The target was the bacterial nucleoid-associated protein UY92_C0014G0096.

Target sequence: MFNKLKQFKDLRDQAKELQSKLAEETVTVKTAGDKVILTLDGNLTLTALAIDDDLLSPDKKTKLQEAIKEAHADALKKIQRIMAMKMKEMGGLPNIPGLS

Starting binder sequence: SLRKALKLFLKKAEKLQEALKKKEAPTLEEMVMVAKTIILVGESLDEYERIKEEEGLSEEEEEALAEDFGKMAEIIDFFIDYVNQ

Computed backbone of the complex, before any changes:
């Protein structure tokens, strides 16, 4: 039990380090004539969303919804492409600092 | 929540392990999911240790968790070795 628990705590620390490393990679995309600006990171987390006030009225609801969906889809493709290239270039996942 | 989190991790981790045996690299989505699951299980383990200290657990509950953690540790060792190649 004690050795298993210690191994798991070390693994949790490595997972947190991986999350931190993935968070260093970001993509930012703009839609609706730059009125929607969206940022994803390597954890696929939406880290920023900026919306122009021109889109914050009830008659702009559909336009805003479509702009956010478009920006998210575009950002997702881009971050996945960037990370796939990094993994191919390195022959695997990024090294976890403090492991080797 | 701990049992649910661990079962989810094991199911996804086994699929990822099989995919890696067929090819050299996991997808970004797969790695993100494994990391999130490991961290979620770790948070639930902290709660489990608090409950055990304050209330106690049956031998059956402890034995089931230890077995599942053992399976998880083996899969995670595979991922660590794979990443460090």
């Amino acid at each position: 039990m004690f050795n298993k628990l210690k191994q798991f705590k070390d693994l949790r620390d490595q997972a947190k380090e991986l999350q931190s490393k993935l968070a260093e990679e970001t993509v930012t995309v703009k839609t609706a004539g730059d009125k929607v600006i969206l940022t994803l990171d390597g954890n696929l987390t939406l880290t920023a969303l900026a919306i122009d006030d021109d889109l914050l009225s009830p008659d702009k609801k559909t336009k805003l919804q479509e702009a956010i969906k478009e920006a998210h889809a575009d950002a997702l493709k881009k971050i996945q492409r960037i990370m796939a290239m990094k993994m191919k270039e390195m022959g695997g996942l990024p090294n976890i600092p403090g492991l080797s | 929540s701990l049992r649910k989190a661990l079962k989810l991790f094991l199911k996804k981790a086994e699929k990822l392990q099989e995919a890696l045996k067929k090819k050299e690299a996991p997808t970004l989505e797969e790695m993100v999911m494994v990391a999130k699951t490991i961290i979620l299980v770790g948070e639930s383990l902290d709660e489990y240790e608090r409950i055990k200290e304050e209330e106690g657990l049956s031998e059956e509950e402890e034995e089931a968790l230890a077995e599942d953690f053992g399976k998880m540790a083996e899969i995670i060792d595979f991922f660590i070795d794979y990443v460090n190649q």

All structures and binding effects here were predicted by evaluating computer-modelled interfaces, and none was measured.

The first round made the substitution p.Ile38His in the binder's second helix, where the isoleucine had packed against target Phe8, Leu11 and Ala15. Interaction with the target was predicted to be disfavoured, and the starting design remained the running best. The variant could not be placed confidently on the target. A polar ring may have suited this hydrophobic patch poorly in the starting design.

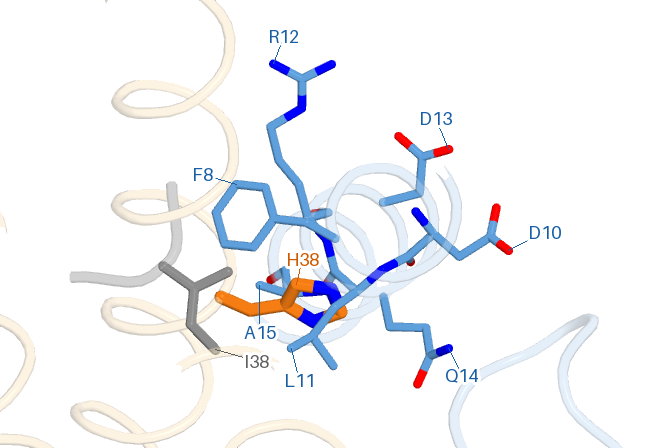
The p.Ile38His variant is laid onto the earlier pose near target Phe8, Leu11 and Ala15, with the old side chain gray, the new one orange and target residues blue. Only one of the repeated predictions is pictured each time, with dashes for its possible hydrogen bonds; the text follows the consensus of the predictions, so the two can differ.

Round 2 combined p.Ile39Asn and p.Gly70Gln. Ile39 had rested on target Ala15, Lys16 and Gln19, while Gly70, in the third helix, grazed target Lys4. The predicted direction for binding was downward, and no reliable pose emerged. Asparagine probably made a poor replacement for a hydrophobic packing group, although the two changes could not be separated.

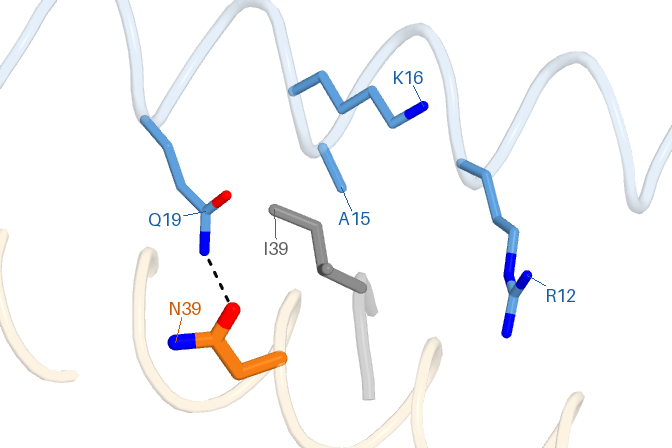
The p.Ile39Asn site is shown with target Arg12, Ala15, Lys16 and Gln19.

Round 3 paired p.Ile39Leu, at that same site, with p.Leu45Ala, whose leucine had covered target Leu5 and Phe8. The modelled interaction lost strength against the running best. Again the binder's placement was uncertain. Alanine offers much less hydrophobic surface, and leucine branches differently from isoleucine, so either could have loosened the fit.

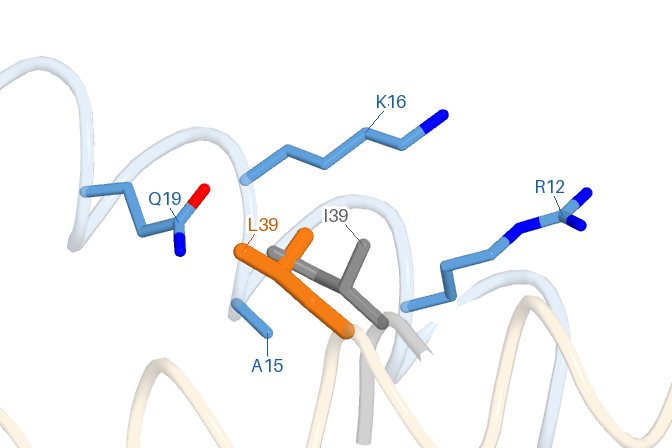
The p.Ile39Leu substitution is laid onto the earlier pose beside target Arg12, Ala15, Lys16 and Gln19.

Round 4 introduced p.Met31Ile and p.Val34Ile. Met31 had only brushed target Leu18, and Val34 had no persistent partner. Interaction was predicted to be favoured, and this variant became the running best. Ile31 packed against target Met87 and Leu93, while Ile34 still made no lasting contact. Binder Ile39 also gained target Arg12, and binder Ile80 gained target Leu99. The new hydrophobic packing at position 31 offered a plausible explanation, but neither substitution was tested alone.

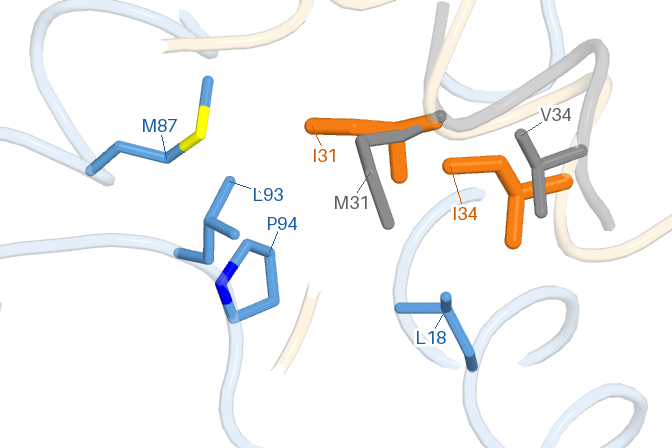
The p.Met31Ile and p.Val34Ile substitutions are shown with target Leu18, Met87, Leu93 and Pro94.

Round 5 tried p.Asp46Glu and p.Asn84Asp. Asp46 had formed a salt bridge with target Arg12, whereas Asn84 had no regular contact. Predicted binding moved in neither direction, and the pair was not kept. Glu46 preserved the bridge, suggesting that either acid could serve, and Asp84 skimmed target Leu99 and Ser100. Binder Leu45 gained packing on target Phe8, but losses elsewhere included the backbone hydrogen bond from binder Gly42 to target Arg12.

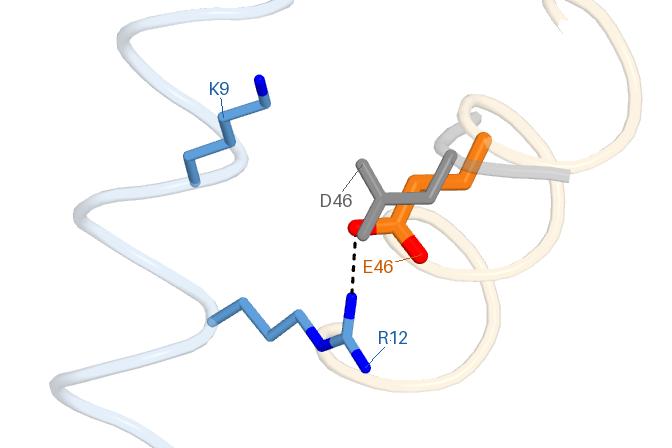
The p.Asp46Glu site is shown with target Lys9 and Arg12.

Round 6 brought p.Ile31Tyr and p.Glu49Trp. Ile31 had lain against target Met87 and Leu93, and Glu49 had bridged to target Lys6. The computed interaction lost strength against the running best. Tyr31 kept both partners and added target Leu18, but Trp49 found no stable contact, and round 4's gains at binder Ile39 and Ile80 disappeared. Removing an acid that faced a lysine was a plausible cost.

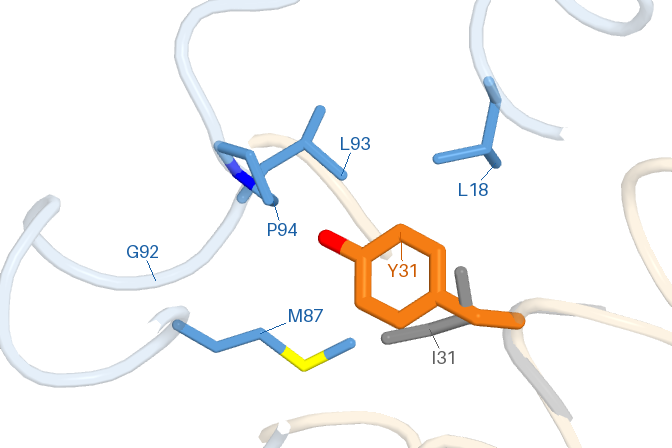
The p.Ile31Tyr site is shown with target Leu18, Met87 and Leu93.

Round 7 tested p.Glu43Asp alone, at a glutamate that had made only glancing contact with target Arg12. Interaction was predicted to be favoured, and the substitution joined the running best. Asp43 formed a salt bridge with Arg12, although binder Tyr48 lost target Phe2. Since the charge was unchanged, the shorter side chain probably positioned its carboxylate better.

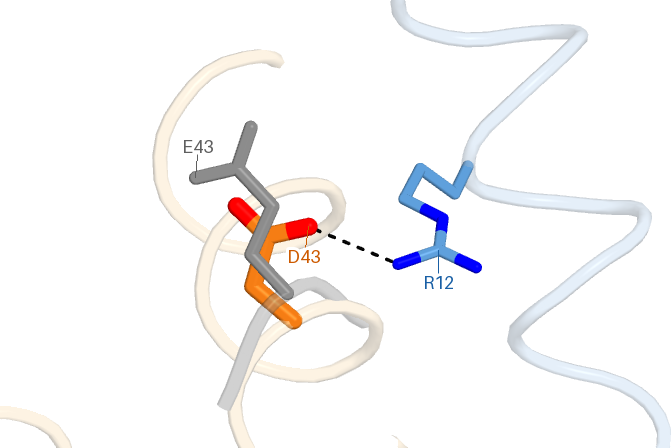
The p.Glu43Asp site is shown with target Arg12.

Round 8 made p.Phe69Lys in the third helix, where the phenylalanine had packed on target Leu5. The predicted direction for binding was downward. Lys69 held no consistent contact, and binder Ala73 lost target Phe8, though binder Ile38 and Ile80 gained contacts. A positive charge probably replaced the aromatic ring poorly near a hydrophobic, lysine-flanked stretch of the target.

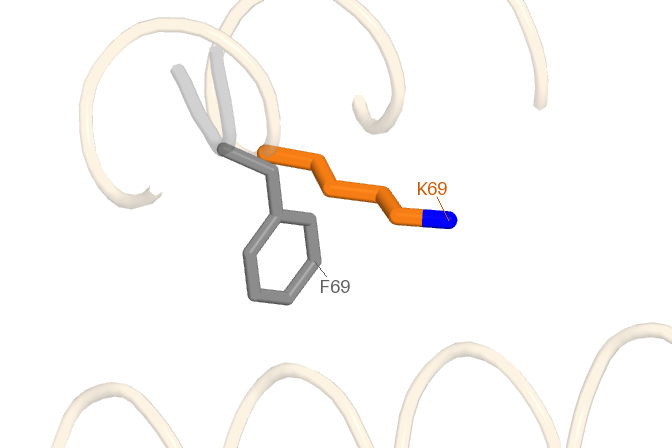
The p.Phe69Lys site is shown with the old binder laid onto the new pose and no target residue near enough to draw.

Round 9 tried p.Ile76Trp at a residue that had sat against target Phe8. The modelled interaction lost strength against the running best. Trp76 retained Phe8 and also reached target Leu11, so the contacts did not explain the decline. The large ring may have strained the surrounding packing.

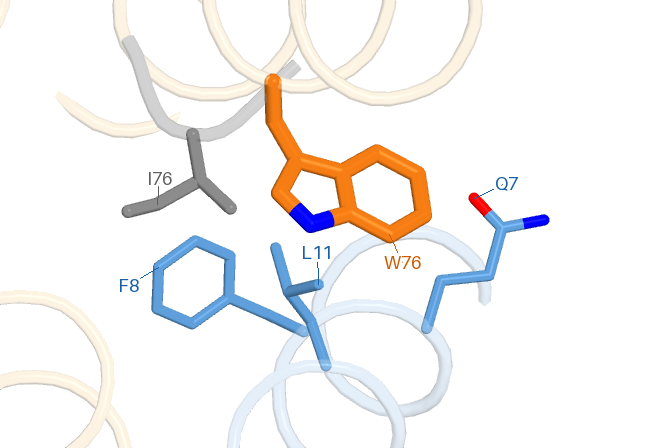
The p.Ile76Trp site is shown with target Gln7, Phe8 and Leu11.

Round 10 combined p.Gly42Lys, p.Asp77His and p.Val83Phe. Gly42 had hydrogen-bonded through its backbone to target Arg12, Asp77 had bridged to target Lys4, and Val83 had touched target Leu93 and Ile96. Interaction was predicted to be strongly disfavoured, and the complex had no dependable pose. Placing a lysine beside Arg12, removing an acid and enlarging a packed residue could each have contributed.

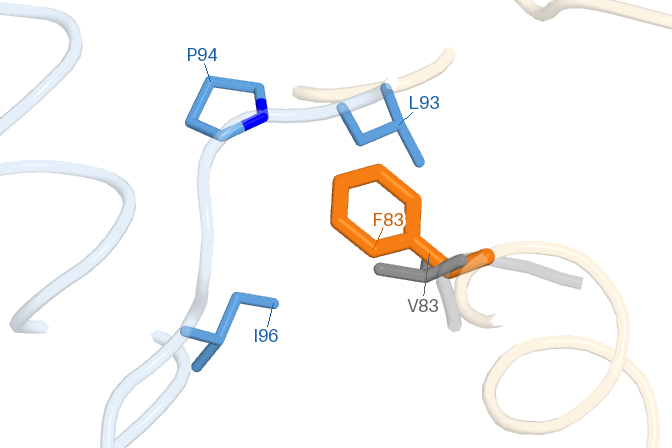
The p.Val83Phe substitution is laid onto the earlier pose near target Leu93, Pro94 and Ile96.

Round 11 returned to p.Ile31Tyr, now alone, with the isoleucine still packed on target Met87 and Leu93. Predicted binding went neither up nor down, and Ile31 stayed. Tyr31 kept Met87 and exchanged Leu93 for target Leu18. The site apparently tolerated an aromatic ring, which pointed toward p.Glu49Trp as the liability in round 6, although the background had since changed.

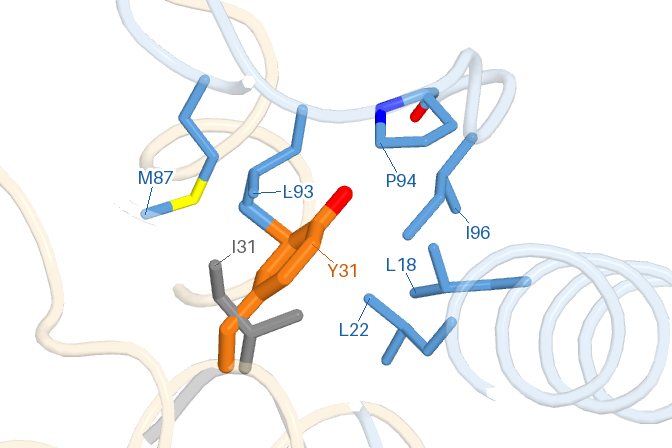
The p.Ile31Tyr site is shown with target Leu18, Leu22, Met87 and Leu93.

Round 12 paired p.Ile39Leu with p.Val83Tyr. Ile39 had contacted target Arg12, Ala15, Lys16 and Gln19, and Val83 had contacted target Leu93 and Ile96. The computed interaction lost strength against the running best. Leu39 kept the same partners, while Tyr83 traded Leu93 for target Pro97. The binder shifted, gaining packing at Ile38 but losing the bridges from its Asp46 and Glu49 to target Lys9 and the contact between its Ala73 and target Phe8. That displacement, which either substitution might have caused, probably accounted for the decline.

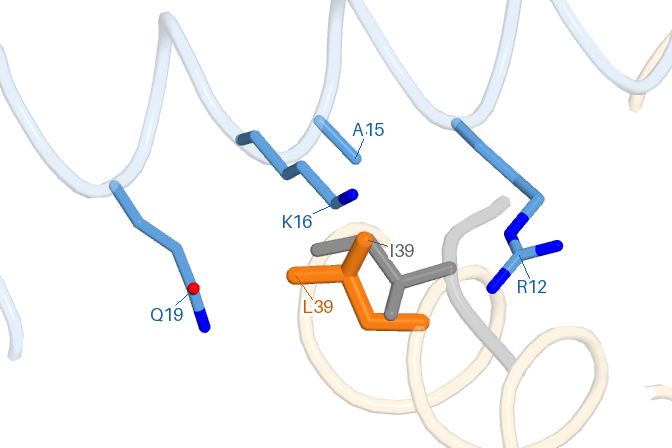
The p.Ile39Leu site is shown with target Arg12, Ala15, Lys16 and Gln19.

Round 13 tested p.Leu65Phe at a third-helix position with no sustained target contact. Interaction was predicted to be essentially unaffected, and the change was dropped. Phe65 grazed target Phe2, and binder Tyr48 and Phe69 also gained that residue. Packing at this end of the target seemed to add little.

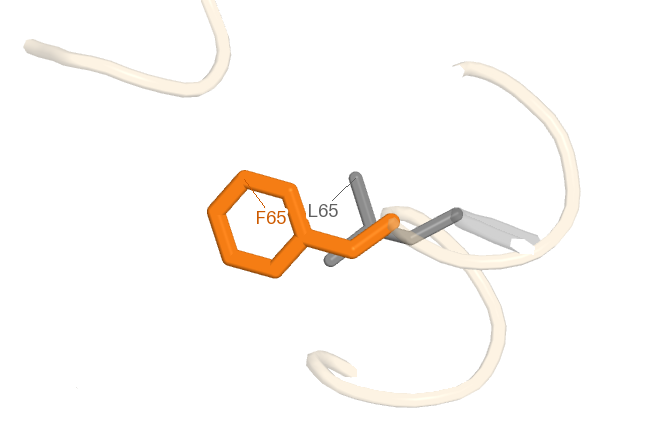
The p.Leu65Phe site is shown with no target residue within drawing range.

Round 14 made p.Ala66Ile next door, where the alanine likewise lacked a steady partner. Predicted binding showed no clear direction, so the running best stood. Ile66 packed on target Met1, but a terminal residue is often mobile and may have offered little support.

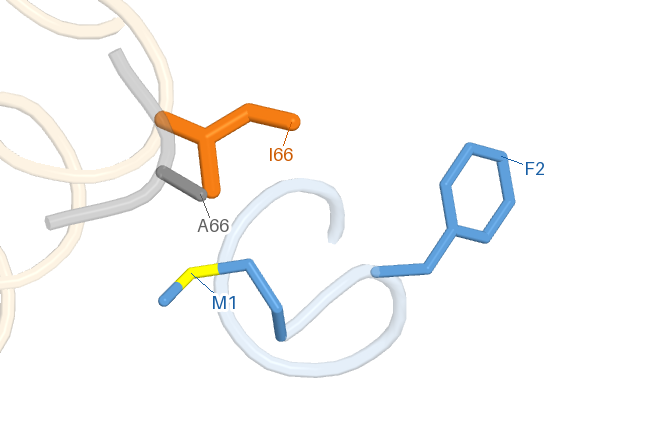
The p.Ala66Ile site is shown with target Met1 and Phe2.

Round 15 combined p.Ala25Ser, p.Glu29Lys and p.Ile38His. Ala25, in a loop, had no regular contact, Glu29 had leaned on target Leu44, and Ile38 had packed on target Leu11 and Ala15. The modelled interaction gained strength over the running best, and all three substitutions were carried forward. Ser25 remained without a partner, Lys29 kept Leu44, and His38 lay against Leu11 and target Pro97. Binder Ala35 picked up Ala15, and binder Asn84 hydrogen-bonded to the backbone of target Ser100. Better engagement of the target's C-terminal tail may have helped. Because p.Ile38His alone had fared worse in round 1, its effect apparently depended on context, and no single substitution could be credited.

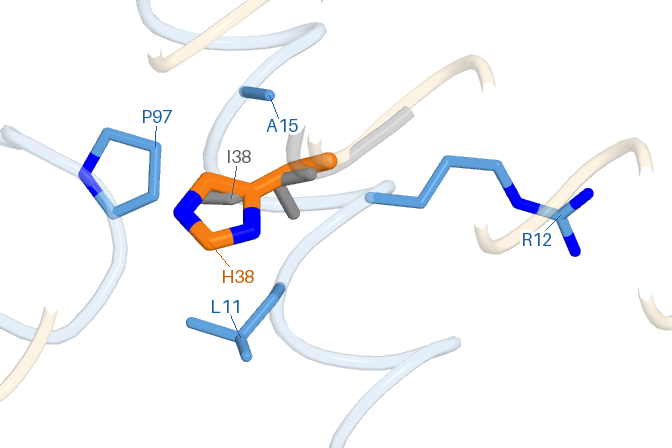
The p.Ile38His site is shown with target Leu11, Arg12, Ala15 and Pro97.

Round 16 tried p.Leu28Met, where the leucine had nestled against target Gln80 and Met83. Interaction was predicted to be disfavoured. Met28 kept only Met83, suggesting that branched leucine filled this site better than a slimmer, more flexible chain.

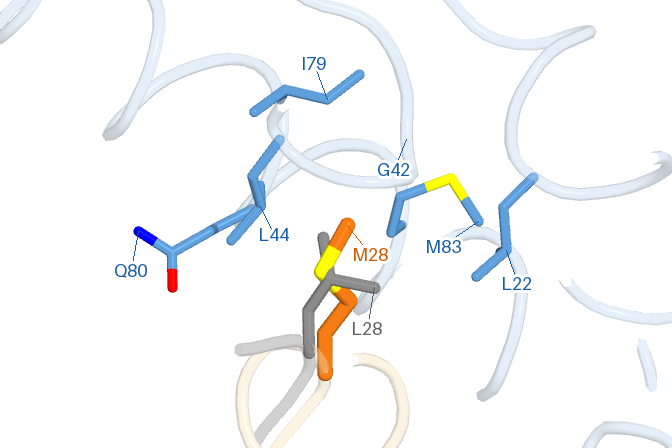
The p.Leu28Met site is shown with target Leu44, Ile79, Gln80 and Met83.

Round 17 introduced p.Ala35Phe and p.Ile80Pro. Ala35 had packed on target Ala15, while Ile80 lightly touched target Gln7, Leu11 and Gly98. The predicted direction for binding was steeply downward. Phe35 spread across target Ala15, Leu18, Gln19 and Leu22, and binder Asp43 gained a bridge to target Lys16. However, Pro80 made no lasting contact, and binder Asn84 lost its bond to the target Ser100 backbone. Proline may have distorted the third helix, and the ring may have crowded a close approach between helices.

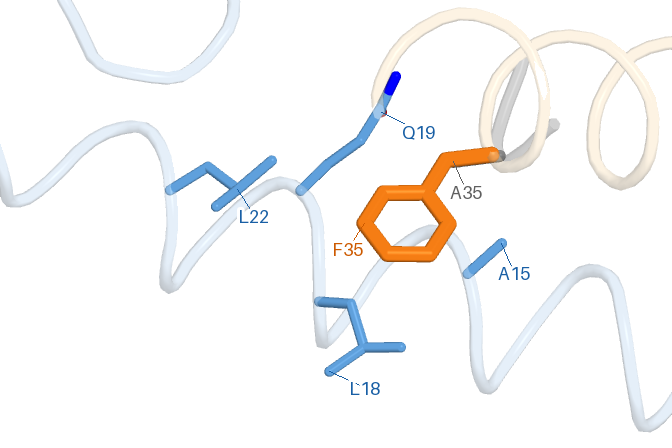
The p.Ala35Phe site is shown with target Ala15, Leu18, Gln19 and Leu22.

Round 18 combined p.Ile39Leu, p.Gly42Gln and p.Leu45Phe. Ile39 had spanned target Arg12, Ala15, Lys16 and Gln19, the Gly42 backbone had bonded to Arg12, and Leu45 had covered target Leu5 and Phe8. The computed interaction lost a great deal of strength against the running best, and no trustworthy pose was found. As in round 10, a side chain at position 42 may have obstructed Arg12, though other substitutions accompanied it both times.

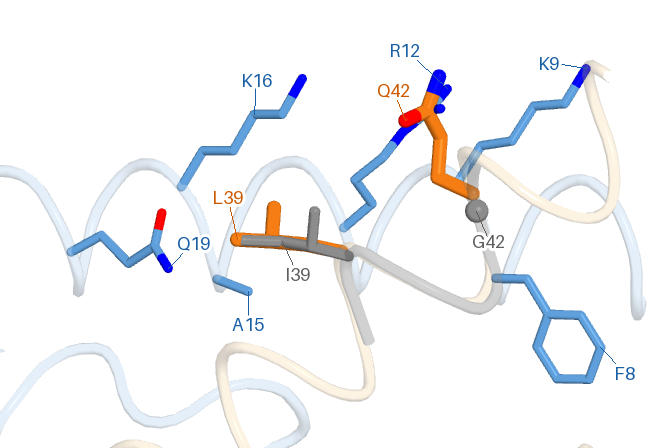
The p.Ile39Leu and p.Gly42Gln substitutions are laid onto the earlier pose near target Phe8, Arg12, Ala15 and Gln19.

Round 19 made p.Val32Glu, p.Ala35Leu and p.His38Leu. Val32 had rested on target Asn43, Ala35 on target Ala15, and His38 on target Leu11 and Pro97. Interaction was predicted to be strongly disfavoured. Glu32 had no stable partner, Leu35 added target Leu18, Gln19 and Met87, and Leu38 touched only Ala15. The pose moved, and despite some new contacts, binder Lys29 lost target Leu44, binder Ile39 lost Gln19, and binder Asn84 lost its Ser100 backbone bond. Bulk at position 35 may again have displaced the helix, but the other changes could have shared the blame.

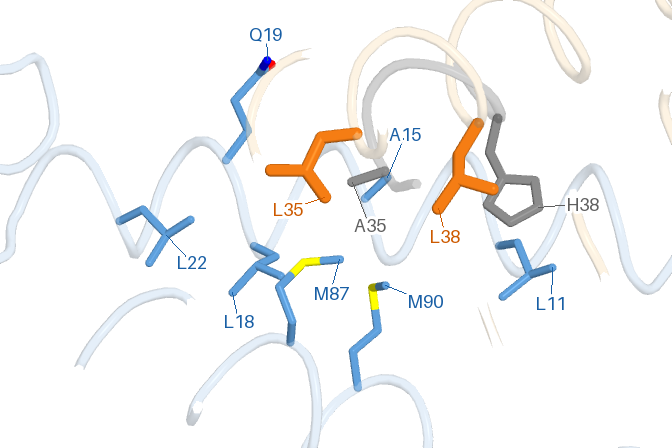
The p.His38Leu and p.Ala35Leu substitutions are shown with target Leu11, Ala15, Leu18, Gln19 and Met87.

The round 15 design was the best overall, with a confidently modelled interface and far better predicted binding than the start. It carried p.Ala25Ser, p.Glu29Lys, p.Met31Ile, p.Val34Ile, p.Ile38His and p.Glu43Asp.

Final binder sequence: SLRKALKLFLKKAEKLQEALKKKESPTLKEIVMIAKTHILVGDSLDEYERIKEEEGLSEEEEEALAEDFGKMAEIIDFFIDYVNQ

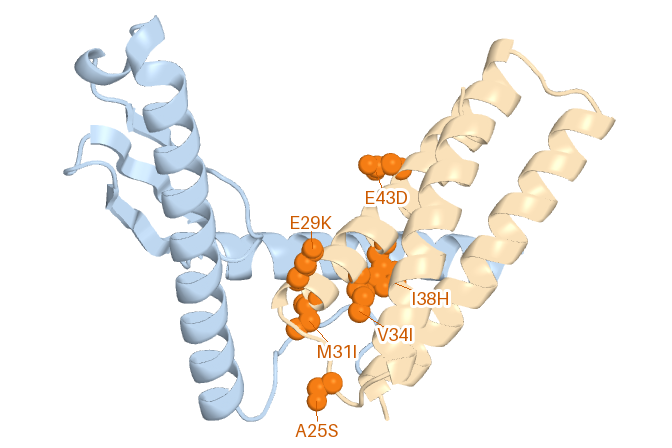
The whole final complex is shown with the target pale blue, the binder pale orange and side chains that differ from the start as orange spheres.

The predictions favoured a binder that combined snug hydrophobic packing with well-placed acids. Along the target's first helix, binder Val41, Leu45, Ala73 and Ile76 surrounded Phe8, while binder Ala35 and Ile39 covered Ala15. Binder Asp43 and Asp46 paired with target Arg12 beside the Gly42 backbone, Asp46 and Glu49 paired with target Lys9, and Asp77 with target Lys4. Farther along, the models favoured binder Leu28 against target Gln80 and Met83, and isoleucine or tyrosine at position 31 against target Met87. Binder His38, Val83 and Asn84 held the target's tail, though histidine was favoured only in the later combination.

The predictions argued against tryptophan at binder position 76, lysine at 69 and methionine at 28. Less certainly, because these changes came in groups, they argued against enlarging positions 35, 42 or 83, replacing Ile39 or Leu45, removing acids that faced target lysines, and putting proline in the third helix. Extra contacts alone did not reliably improve predicted binding, and those at the target's N-terminal tip brought no clear benefit.